# A nanobody at a greasy strand ringed by positive charge

The chemical problem here is a mixed surface. The target offers a strand with exposed hydrophobic side chains, a neighbouring helix, and many lysines and arginines around both. A binder has to cover the greasy part while giving the positive charges suitable partners. The target is a cyclic nucleotide-binding domain-containing protein from *Bullifex porci*, and the binder is a nanobody. Everything below, structures and outcomes alike, is computed; nothing was measured in an assay.

Target sequence: MEQGVNMVREAKYKKGNIIYRQGEAANEIFFIKYGSVYLYLDYKKEGEKLISIAREGKVFGELGVIESKPRTMTAVAADETIVTIVDKESFPSYIKENQNKMIIIMESLSSRIRAQSQKLVKACKVVATYLEEKESKKSVDKALIEKMKTLAAEDRRAKG

Starting nanobody: QVQLQESGGGSVQAGGSLRLSCVASGSSKPMGAMDWYRQAPGKQRELVAGIAELGITDYGDFVKGRFTISRDNAKNTVYLQMDSLKPEDTAVYYCAAIELRLGGPPKEYWGHGTQVTVSS

Predicted structure:
């Protein structure tokens, strides 16, 4: 039985190396010691989008491991990059001994949630404004307008 | 051809504030990412803050909540609000942007920099 064996290792990537691809099994988490990593949706396909850049001192590849789901993005080294790699089985023990790493993960997730919430409220306000310009012609539009106004008002109360 | 133009630099007393702006011209699409870097004399260039198209942000450890990055995709502009400035923040601040291209690697662009000077 090898439970409790610490599968933590270091790896080096050159600029342009693909670290993992969207859709692959997620079995490892990466902590960046030096360099940076581009995180793409639909890498080198139509609709390719750079979602984020993971930089020195940060983590990537954690979502699929935490959720036990496939990689959500393709990770590509932006420069010469050195990482600490922690396999899925070792992650709980590693975090127990490296609690600052968990704080980094939580801060990143919190920032992403805040950004997405702010974008959602802005989108609801835009749609509500558009529908109010059309309101006089359709009763169905009134119901949608009220739902969008409710969602926008709920975000304002939650902020303060 | 994408060009980056910084503005908003200058001199301020310690504890003061400045707001930097950087406009990316020559592209009809938003940049994939826009960042601020800085370089003080005799030091390596370091990340101050970065922001991806969807609003996910990243900050250098030295920022400690004093600076805020934001972007306006319609204007292809990134902003850096710098509060509680210290003499240690004295540096040339550079805007950088990443343009995504089909059929090739991402292309990086750099501005010429804007001087920020913080007097004690």
């Amino acid at each position: 039985m090898e439970q409790g064996v610490n599968m933590v290792r270091e790896a080096k990537y050159k600029k342009g190396n693909i670290i993992y691809r969207q859709g692959e099994a997620a079995n490892e988490i990466f902590f960046i010691k030096y360099g940076s990593v581009y995180l793409y949706l639909d890498y080198k396909k139509e609709g390719e989008k750079l979602i984020s850049i993971a930089r020195e001192g940060k983590v990537f590849g954690e979502l699929g491991v935490i959720e036990s789901k496939p990689r959500t993005m393709t990770a590509v080294a932006a420069d010469e990059t050195i990482v600490t790699i922690v396999d899925k089985e070792s992650f709980p023990s590693y975090i127990k001994e490296n609690q600052n790493k968990m704080i980094i993960i939580m801060e990143s997730l919190s920032s992403r949630i805040r950004a997405q919430s702010q974008k959602l409220v802005k989108a609801c306000k835009v749609v509500a404004t558009y529908l109010e310009e059309k309101e006089s012609k359709k009763s169905v539009d009134k119901a949608l307008i009220e739902k969008m106004k409710t969602l926008a008002a709920e975000d304002r109360r939650a902020k303060g | 051809q994408v060009q980056l133009q910084e503005s908003g630099g200058g001199s301020v007393q310690a504890g003061g504030s400045l707001r930097l702006s950087c406009v990316a011209s020559g592209s009809s699409k938003p940049m994939g990412a826009m960042d601020w870097y800085r370089q003080a004399p005799g030091k390596q260039r370091e990340l101050v803050a970065g922001i991806a198209e969807l609003g996910i942000t990243d900050y250098g450890d030295f920022v400690k909540g004093r600076f805020t990055i934001s972007r306006d995709n319609a204007k292809n502009t990134v902003y850096l609000q710098m509060d509680s400035l210290k003499p240690e923040d004295t540096a040339v601040y550079y805007c950088a942007a990443i343009e995504l291209r089909l059929g090739g690697p991402p292309k990086e662009y750099w501005g010429h920099g804007t001087q920020v000077t913080v007097s004690s």

Residues are numbered sequentially along each chain, not by an antibody scheme. In the starting model, the binder's Asp35 and Asp58 form salt bridges with the target's Arg55, and its Glu53 pairs with Lys49. Binder residues Ile56, Ile98 and Leu100 cover hydrophobic parts of the site, including the target's Leu50 and Ile51. Each round changes the best design so far, called the baseline.

## CDR2 along the central strand

The first round makes the mutation A52V in CDR2. It is predicted to strengthen binding, and the mutant becomes the baseline. Ala52 makes only slight contact with the target's Ile51 and Ser52, whereas Val52 packs against both. The likely reason is the larger hydrophobic side chain against Ile51. The gain comes despite some losses in CDR3, where Glu108 gives up a hydrogen bond to the target's Tyr38 and now sits near the like-charged Asp79.

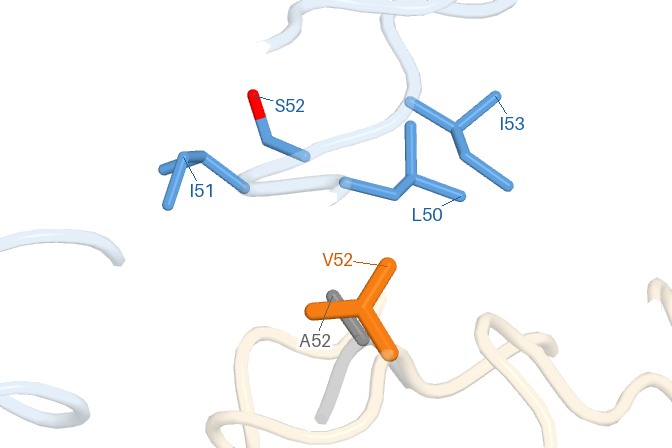
The A52V mutation, with the old side chain in gray, the new one in orange and target residues Leu50, Ile51, Ser52 and Ile53 in blue. The close-ups each come from a single predicted structure, whose polar contacts are dashed; a bond that most other predictions lack is treated as absent in the text.

The next round combines G50Y and G55P in CDR2 with G104V and P106I in CDR3. Together they are predicted to weaken binding greatly, so the baseline stays. Before the change, Gly50 lightly touches the target's Arg55, Gly104 grazes Lys44, and Pro106 packs on Tyr38; Gly55 has no lasting contact. Afterwards the model finds no reliable placement for the binder. Added bulk at the three glycines may be part of the problem, but the round cannot say which mutation is responsible.

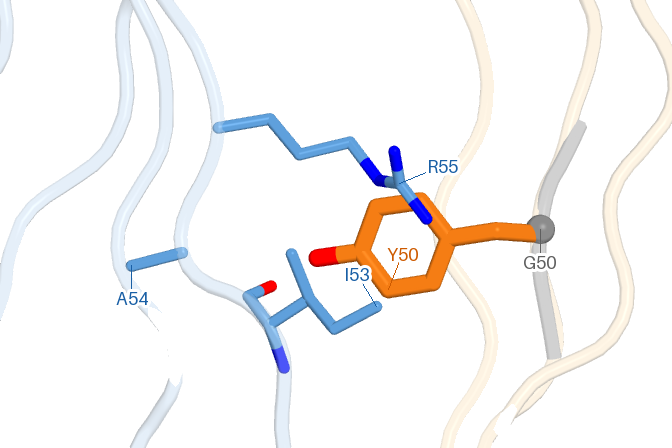
G50Y laid onto the earlier design's pose, with target residues Ile53, Ala54 and Arg55.

## CDR1 beside Leu50 and Arg55

In CDR1, the mutation is G32M. It is computed to be highly unfavorable, and the baseline is unchanged. Gly32 sits close to the target's Leu50 but hardly contacts it. Methionine is hydrophobic, as Leu50 is, yet the modelled complex loses its defined pose. A plausible reading is that the long side chain is too large for the space there.

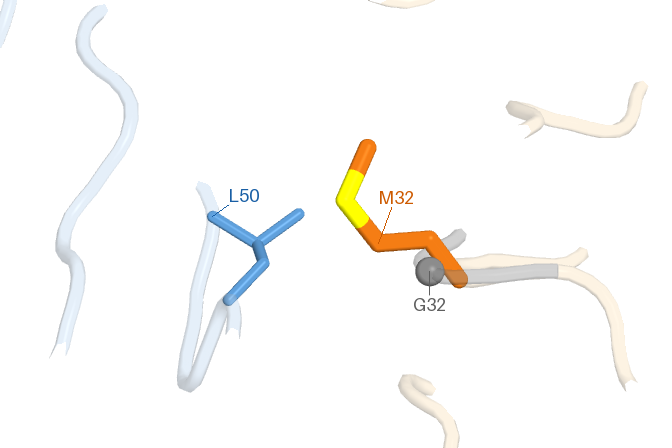
The G32M mutation beside the target's Leu50.

D35M, also in CDR1, is predicted to weaken binding by a wide margin, and the baseline is kept. Asp35 forms a salt bridge with the target's Arg55. Methionine carries no charge and cannot replace that pairing, which probably explains much of the loss; no trustworthy pose remains to show what Met35 would touch instead.

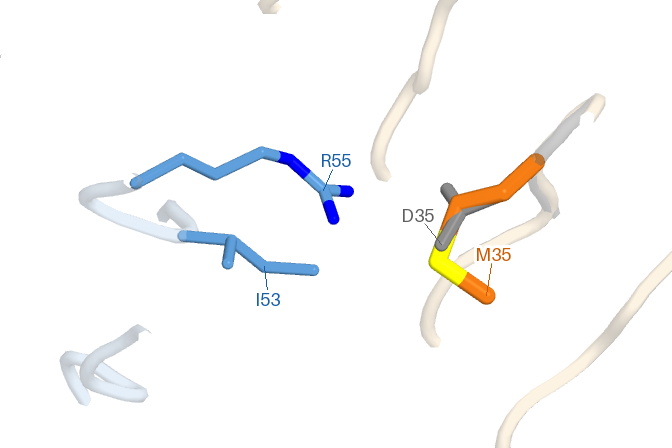
D35M laid onto the earlier design's pose, with target residues Ile53 and Arg55.

## Hydrophobic and charged contacts across the loops

L100M swaps one hydrophobic CDR3 side chain for another. The exchange is computed to be unfavorable, though not drastically so, and it is not carried forward. Leu100 packs on the target's Tyr40, Lys49 and Leu50; Met100 keeps Tyr40 and Leu50 but loses Lys49. That lost contact may account for the drop, since the two side chains are otherwise similar in character.

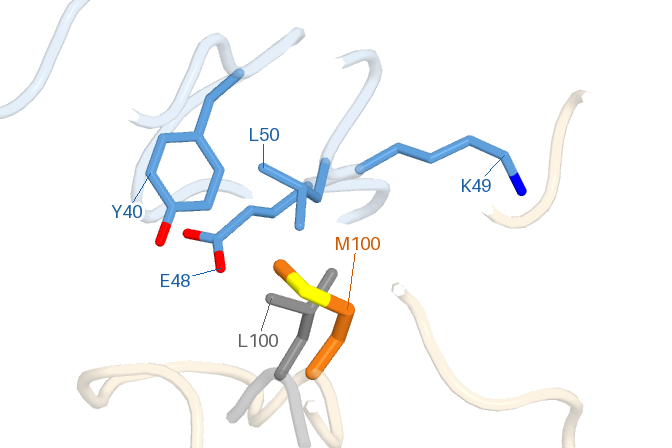
The L100M mutation, with target residues Tyr40, Glu48, Lys49 and Leu50.

I56L, in CDR2, is a subtler exchange, between side chains of the same size but different branching. It is predicted to strengthen binding and becomes the new baseline. Ile56 packs on the helix residue Ala115 of the target, while Leu56 reaches Ser52, Arg112 and Ala115. The broader packing is a reasonable explanation. In CDR3, Glu108 also moves away from the target's Asp79 and gains a salt bridge with Lys15, so the benefit may not be entirely local.

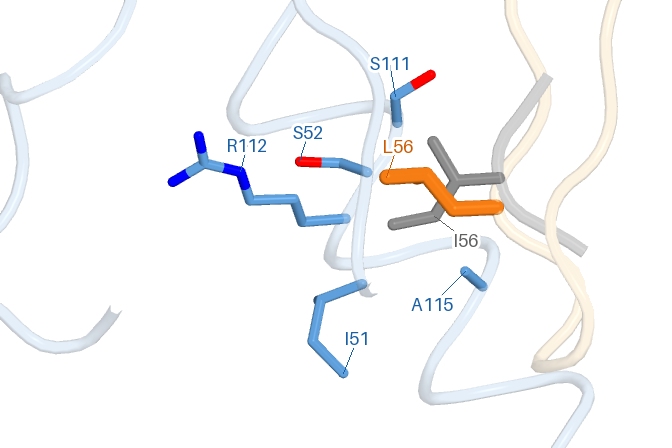
The I56L mutation, with target residues Ile51, Ser52, Ser111, Arg112 and Ala115.

D35Y returns to the acidic position in CDR1. Here too binding is predicted to weaken greatly, and the baseline stands. Tyr35 does find a contact, packing on the target's Ile53, but the salt bridge from Asp35 to Arg55 is gone. Two neighbouring interactions go with it: the hydrogen bond from the binder's Tyr37 to Arg55, and the salt bridge from its Asp61 to Lys58. As with methionine, the likely cost is the missing negative charge.

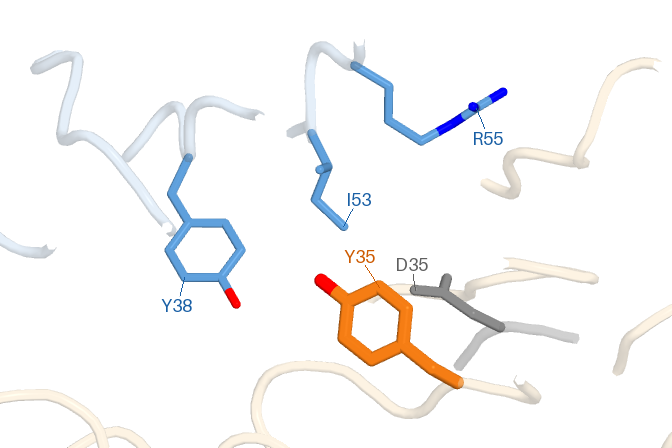
The D35Y mutation, with target residues Tyr38, Ile53 and Arg55.

Another combined round brings V52G, L54I and G55R in CDR2 together with P106L in CDR3. The set is computed to be strongly unfavorable, and none of it is retained. In the baseline, Val52 packs on the target's Ile51 and Ser52, Leu54 just reaches Ile51, and Pro106 covers Tyr38, while Gly55 has no stable partner. The mutant has no dependable pose. Removing the Val52 side chain could well hurt, but the four effects cannot be separated.

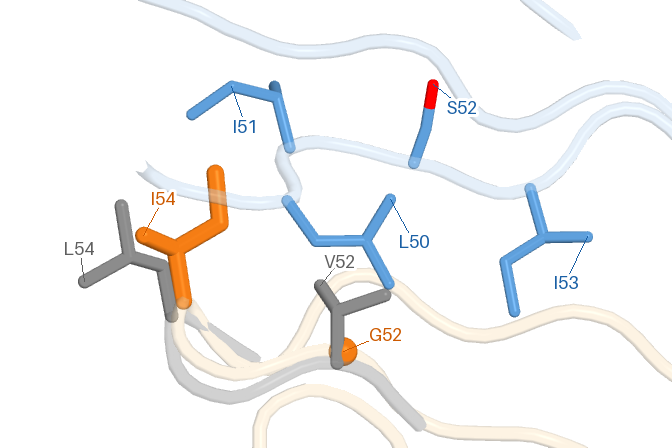
V52G and L54I laid onto the earlier design's pose, with target residues Leu50, Ile51, Ser52 and Ile53.

## CDR2 between the strand and the helix

L54W places a large aromatic side chain in CDR2. It is predicted to strengthen binding, and it is carried forward as the baseline. Leu54 has only marginal contact with the target's Ile51. Trp54 packs on Ile51 and also on Ala115, Gln116 and Lys119 of the helix, and its side chain hydrogen-bonds to the backbone of Ile51. The large aromatic surface, touching strand and helix at once, is the probable source of the gain. Elsewhere, Glu108 regains its hydrogen bond to Tyr38.

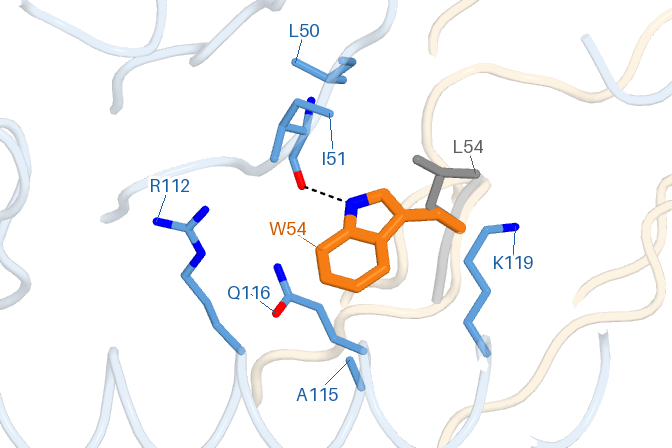
The L54W mutation, with target residues Leu50, Ile51, Arg112, Ala115, Gln116 and Lys119.

One position along, the mutation is G55L. Binding is predicted to weaken greatly, so the baseline does not move. Gly55 makes slight contact with the target's Ala115, and with leucine there the model no longer settles on a convincing complex. Because this mutation stands alone, the loss belongs to position 55 itself, and added bulk is the simplest suspect.

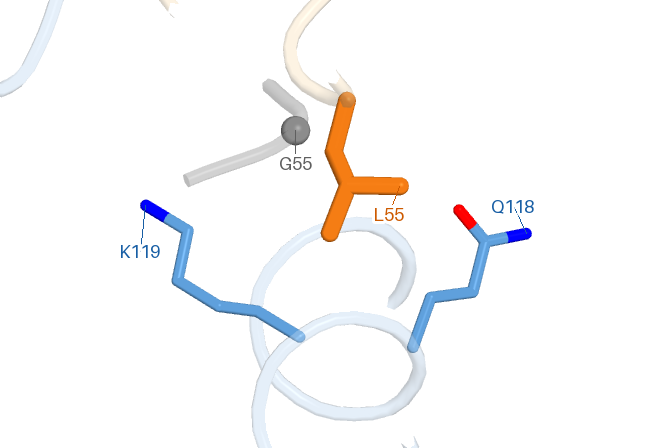
The G55L mutation near target residues Gln118 and Lys119.

W54R tests a charged side chain at the tryptophan position. It is computed to be very unfavorable, and Trp54 stays in the baseline. The mutation gives up the aromatic packing on Ile51, Ala115, Gln116 and Lys119, along with the hydrogen bond to the Ile51 backbone, and no clear pose replaces them. Arginine also brings positive charge towards a target surface already rich in it, which probably adds to the harm.

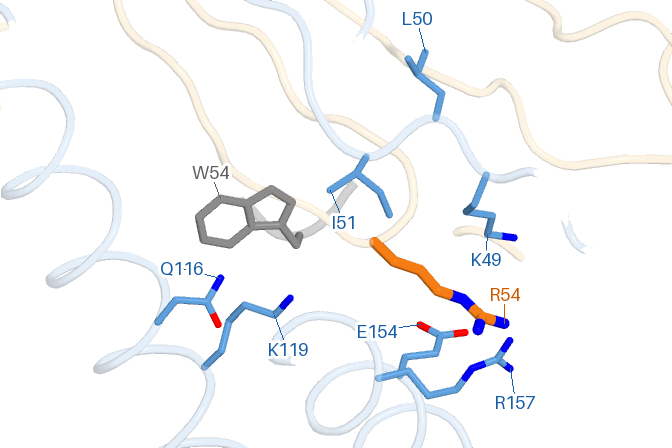
The W54R mutation, with target residues Lys49, Leu50, Ile51, Gln116, Lys119, Glu154 and Arg157.

V52I, L56G and D58Y in CDR2 are next, made together with E108Y in CDR3. The combination is predicted to weaken binding greatly and is set aside. It replaces Val52, which packs on the target's Ile51; Leu56, which packs on Ser52, Ser111, Arg112 and Ala115; Asp58, paired with Arg55; and Glu108, which contacts Lys15 and Tyr38. The model loses confidence in any pose. Losing two acidic side chains on a positive surface may matter, but no single mutation can be blamed.

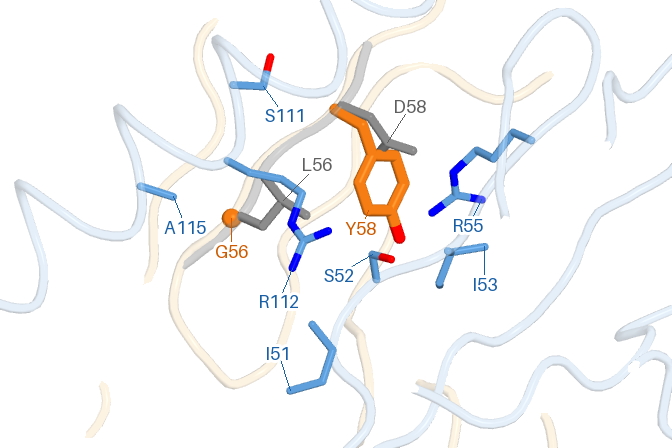
L56G and D58Y laid onto the earlier design's pose, with target residues Ile51, Ser52, Ile53, Arg55, Ser111, Arg112 and Ala115.

## CDR3 and the lysine-rich loop

G104Y, in CDR3, is predicted to leave binding about the same, and the baseline is retained. Gly104 makes a hydrogen bond through its backbone to the target's Lys44; Tyr104 has no lasting contact, and the salt bridge between Glu108 and Lys15 disappears too. The contacts alone would suggest a loss, so they do not explain the neutral result.

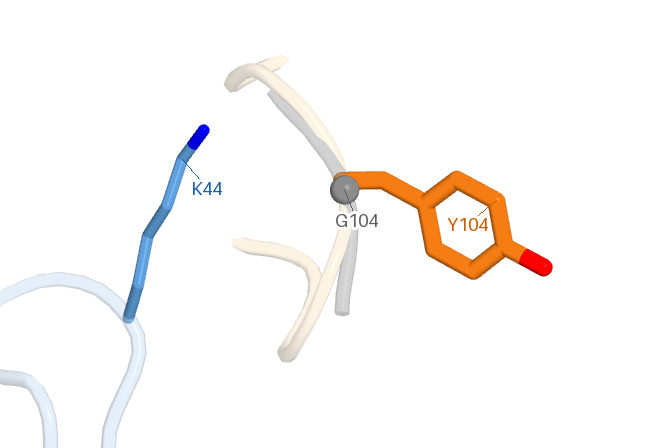
The G104Y mutation beside the target's Lys44.

E108H is likewise computed to be neither favorable nor unfavorable, and the baseline remains. Glu108 has a salt bridge with the target's Lys15 and a hydrogen bond to Tyr38. His108 keeps only the latter. The salt bridge to Lys15 therefore seems to contribute little, which agrees with its harmless loss in G104Y.

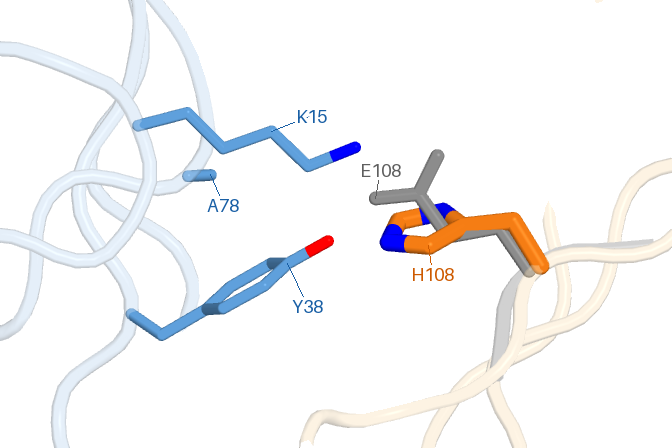
The E108H mutation, with target residues Lys15, Tyr38 and Ala78.

G32A in CDR1 joins R101S, L102G and G104Y in CDR3. The combination is predicted to strengthen binding and becomes the baseline. Ala32 now packs on the target's Leu50, which Gly32 barely reached, and this small hydrophobic contact may help. In CDR3 the contacts mostly thin out: Ser101 and Tyr104 have no steady partner, and Gly102 trades packing on Lys45 for a light touch on Glu48. G104Y alone made no difference, so the gain lies in the other mutations or in the combination.

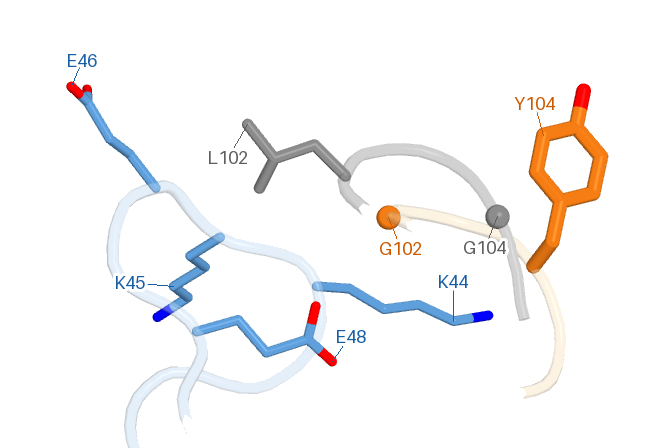
L102G and G104Y in CDR3, with target residues Lys44, Lys45, Glu46 and Glu48.

## The final design

The best design carries G32A, A52V, L54W, I56L, R101S, L102G and G104Y, and is predicted to bind far better than the starting nanobody.

Final nanobody: QVQLQESGGGSVQAGGSLRLSCVASGSSKPMAAMDWYRQAPGKQRELVAGIVEWGLTDYGDFVKGRFTISRDNAKNTVYLQMDSLKPEDTAVYYCAAIELSGGYPPKEYWGHGTQVTVSS

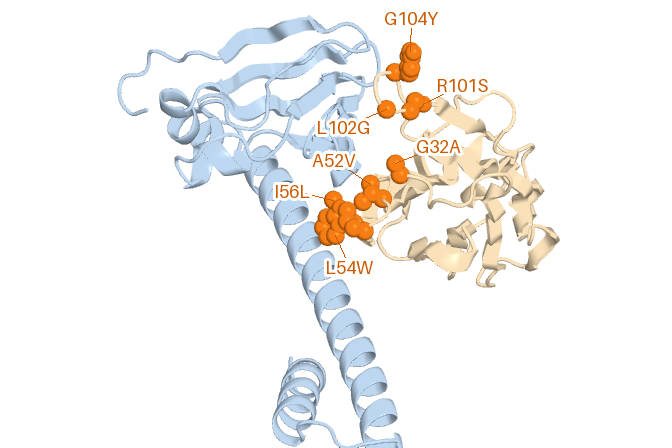
The whole final complex, with the target in pale blue, the binder in pale orange and the side chains that differ from the start as orange spheres.

## What this target wants from a binder

The predictions favor a hydrophobic CDR2 set against the target's Ile51 strand and the adjacent helix: valine at 52, a large aromatic at 54 and leucine at 56. Arginine at 54 is to be avoided. Position 55 is best left as glycine; leucine fails there alone, and proline and arginine fail only in mixed sets.

The target's Arg55 calls for negative charge. Asp35 is the clearest case, since both methionine and tyrosine are predicted to be costly there. Asp58 makes the same pairing, but was replaced only alongside other mutations. Glu53 pairs with Lys49 and was never tested.

Near the target's Leu50, leucine at 100 is favored over methionine. Position 32 tolerates alanine, at least in combination, but not methionine. The outer part of CDR3 looks more forgiving: tyrosine at 104 and histidine at 108 each change little, so contacts with the target's Lys44 and Lys15 appear less important than the CDR2 packing and the charge at Asp35.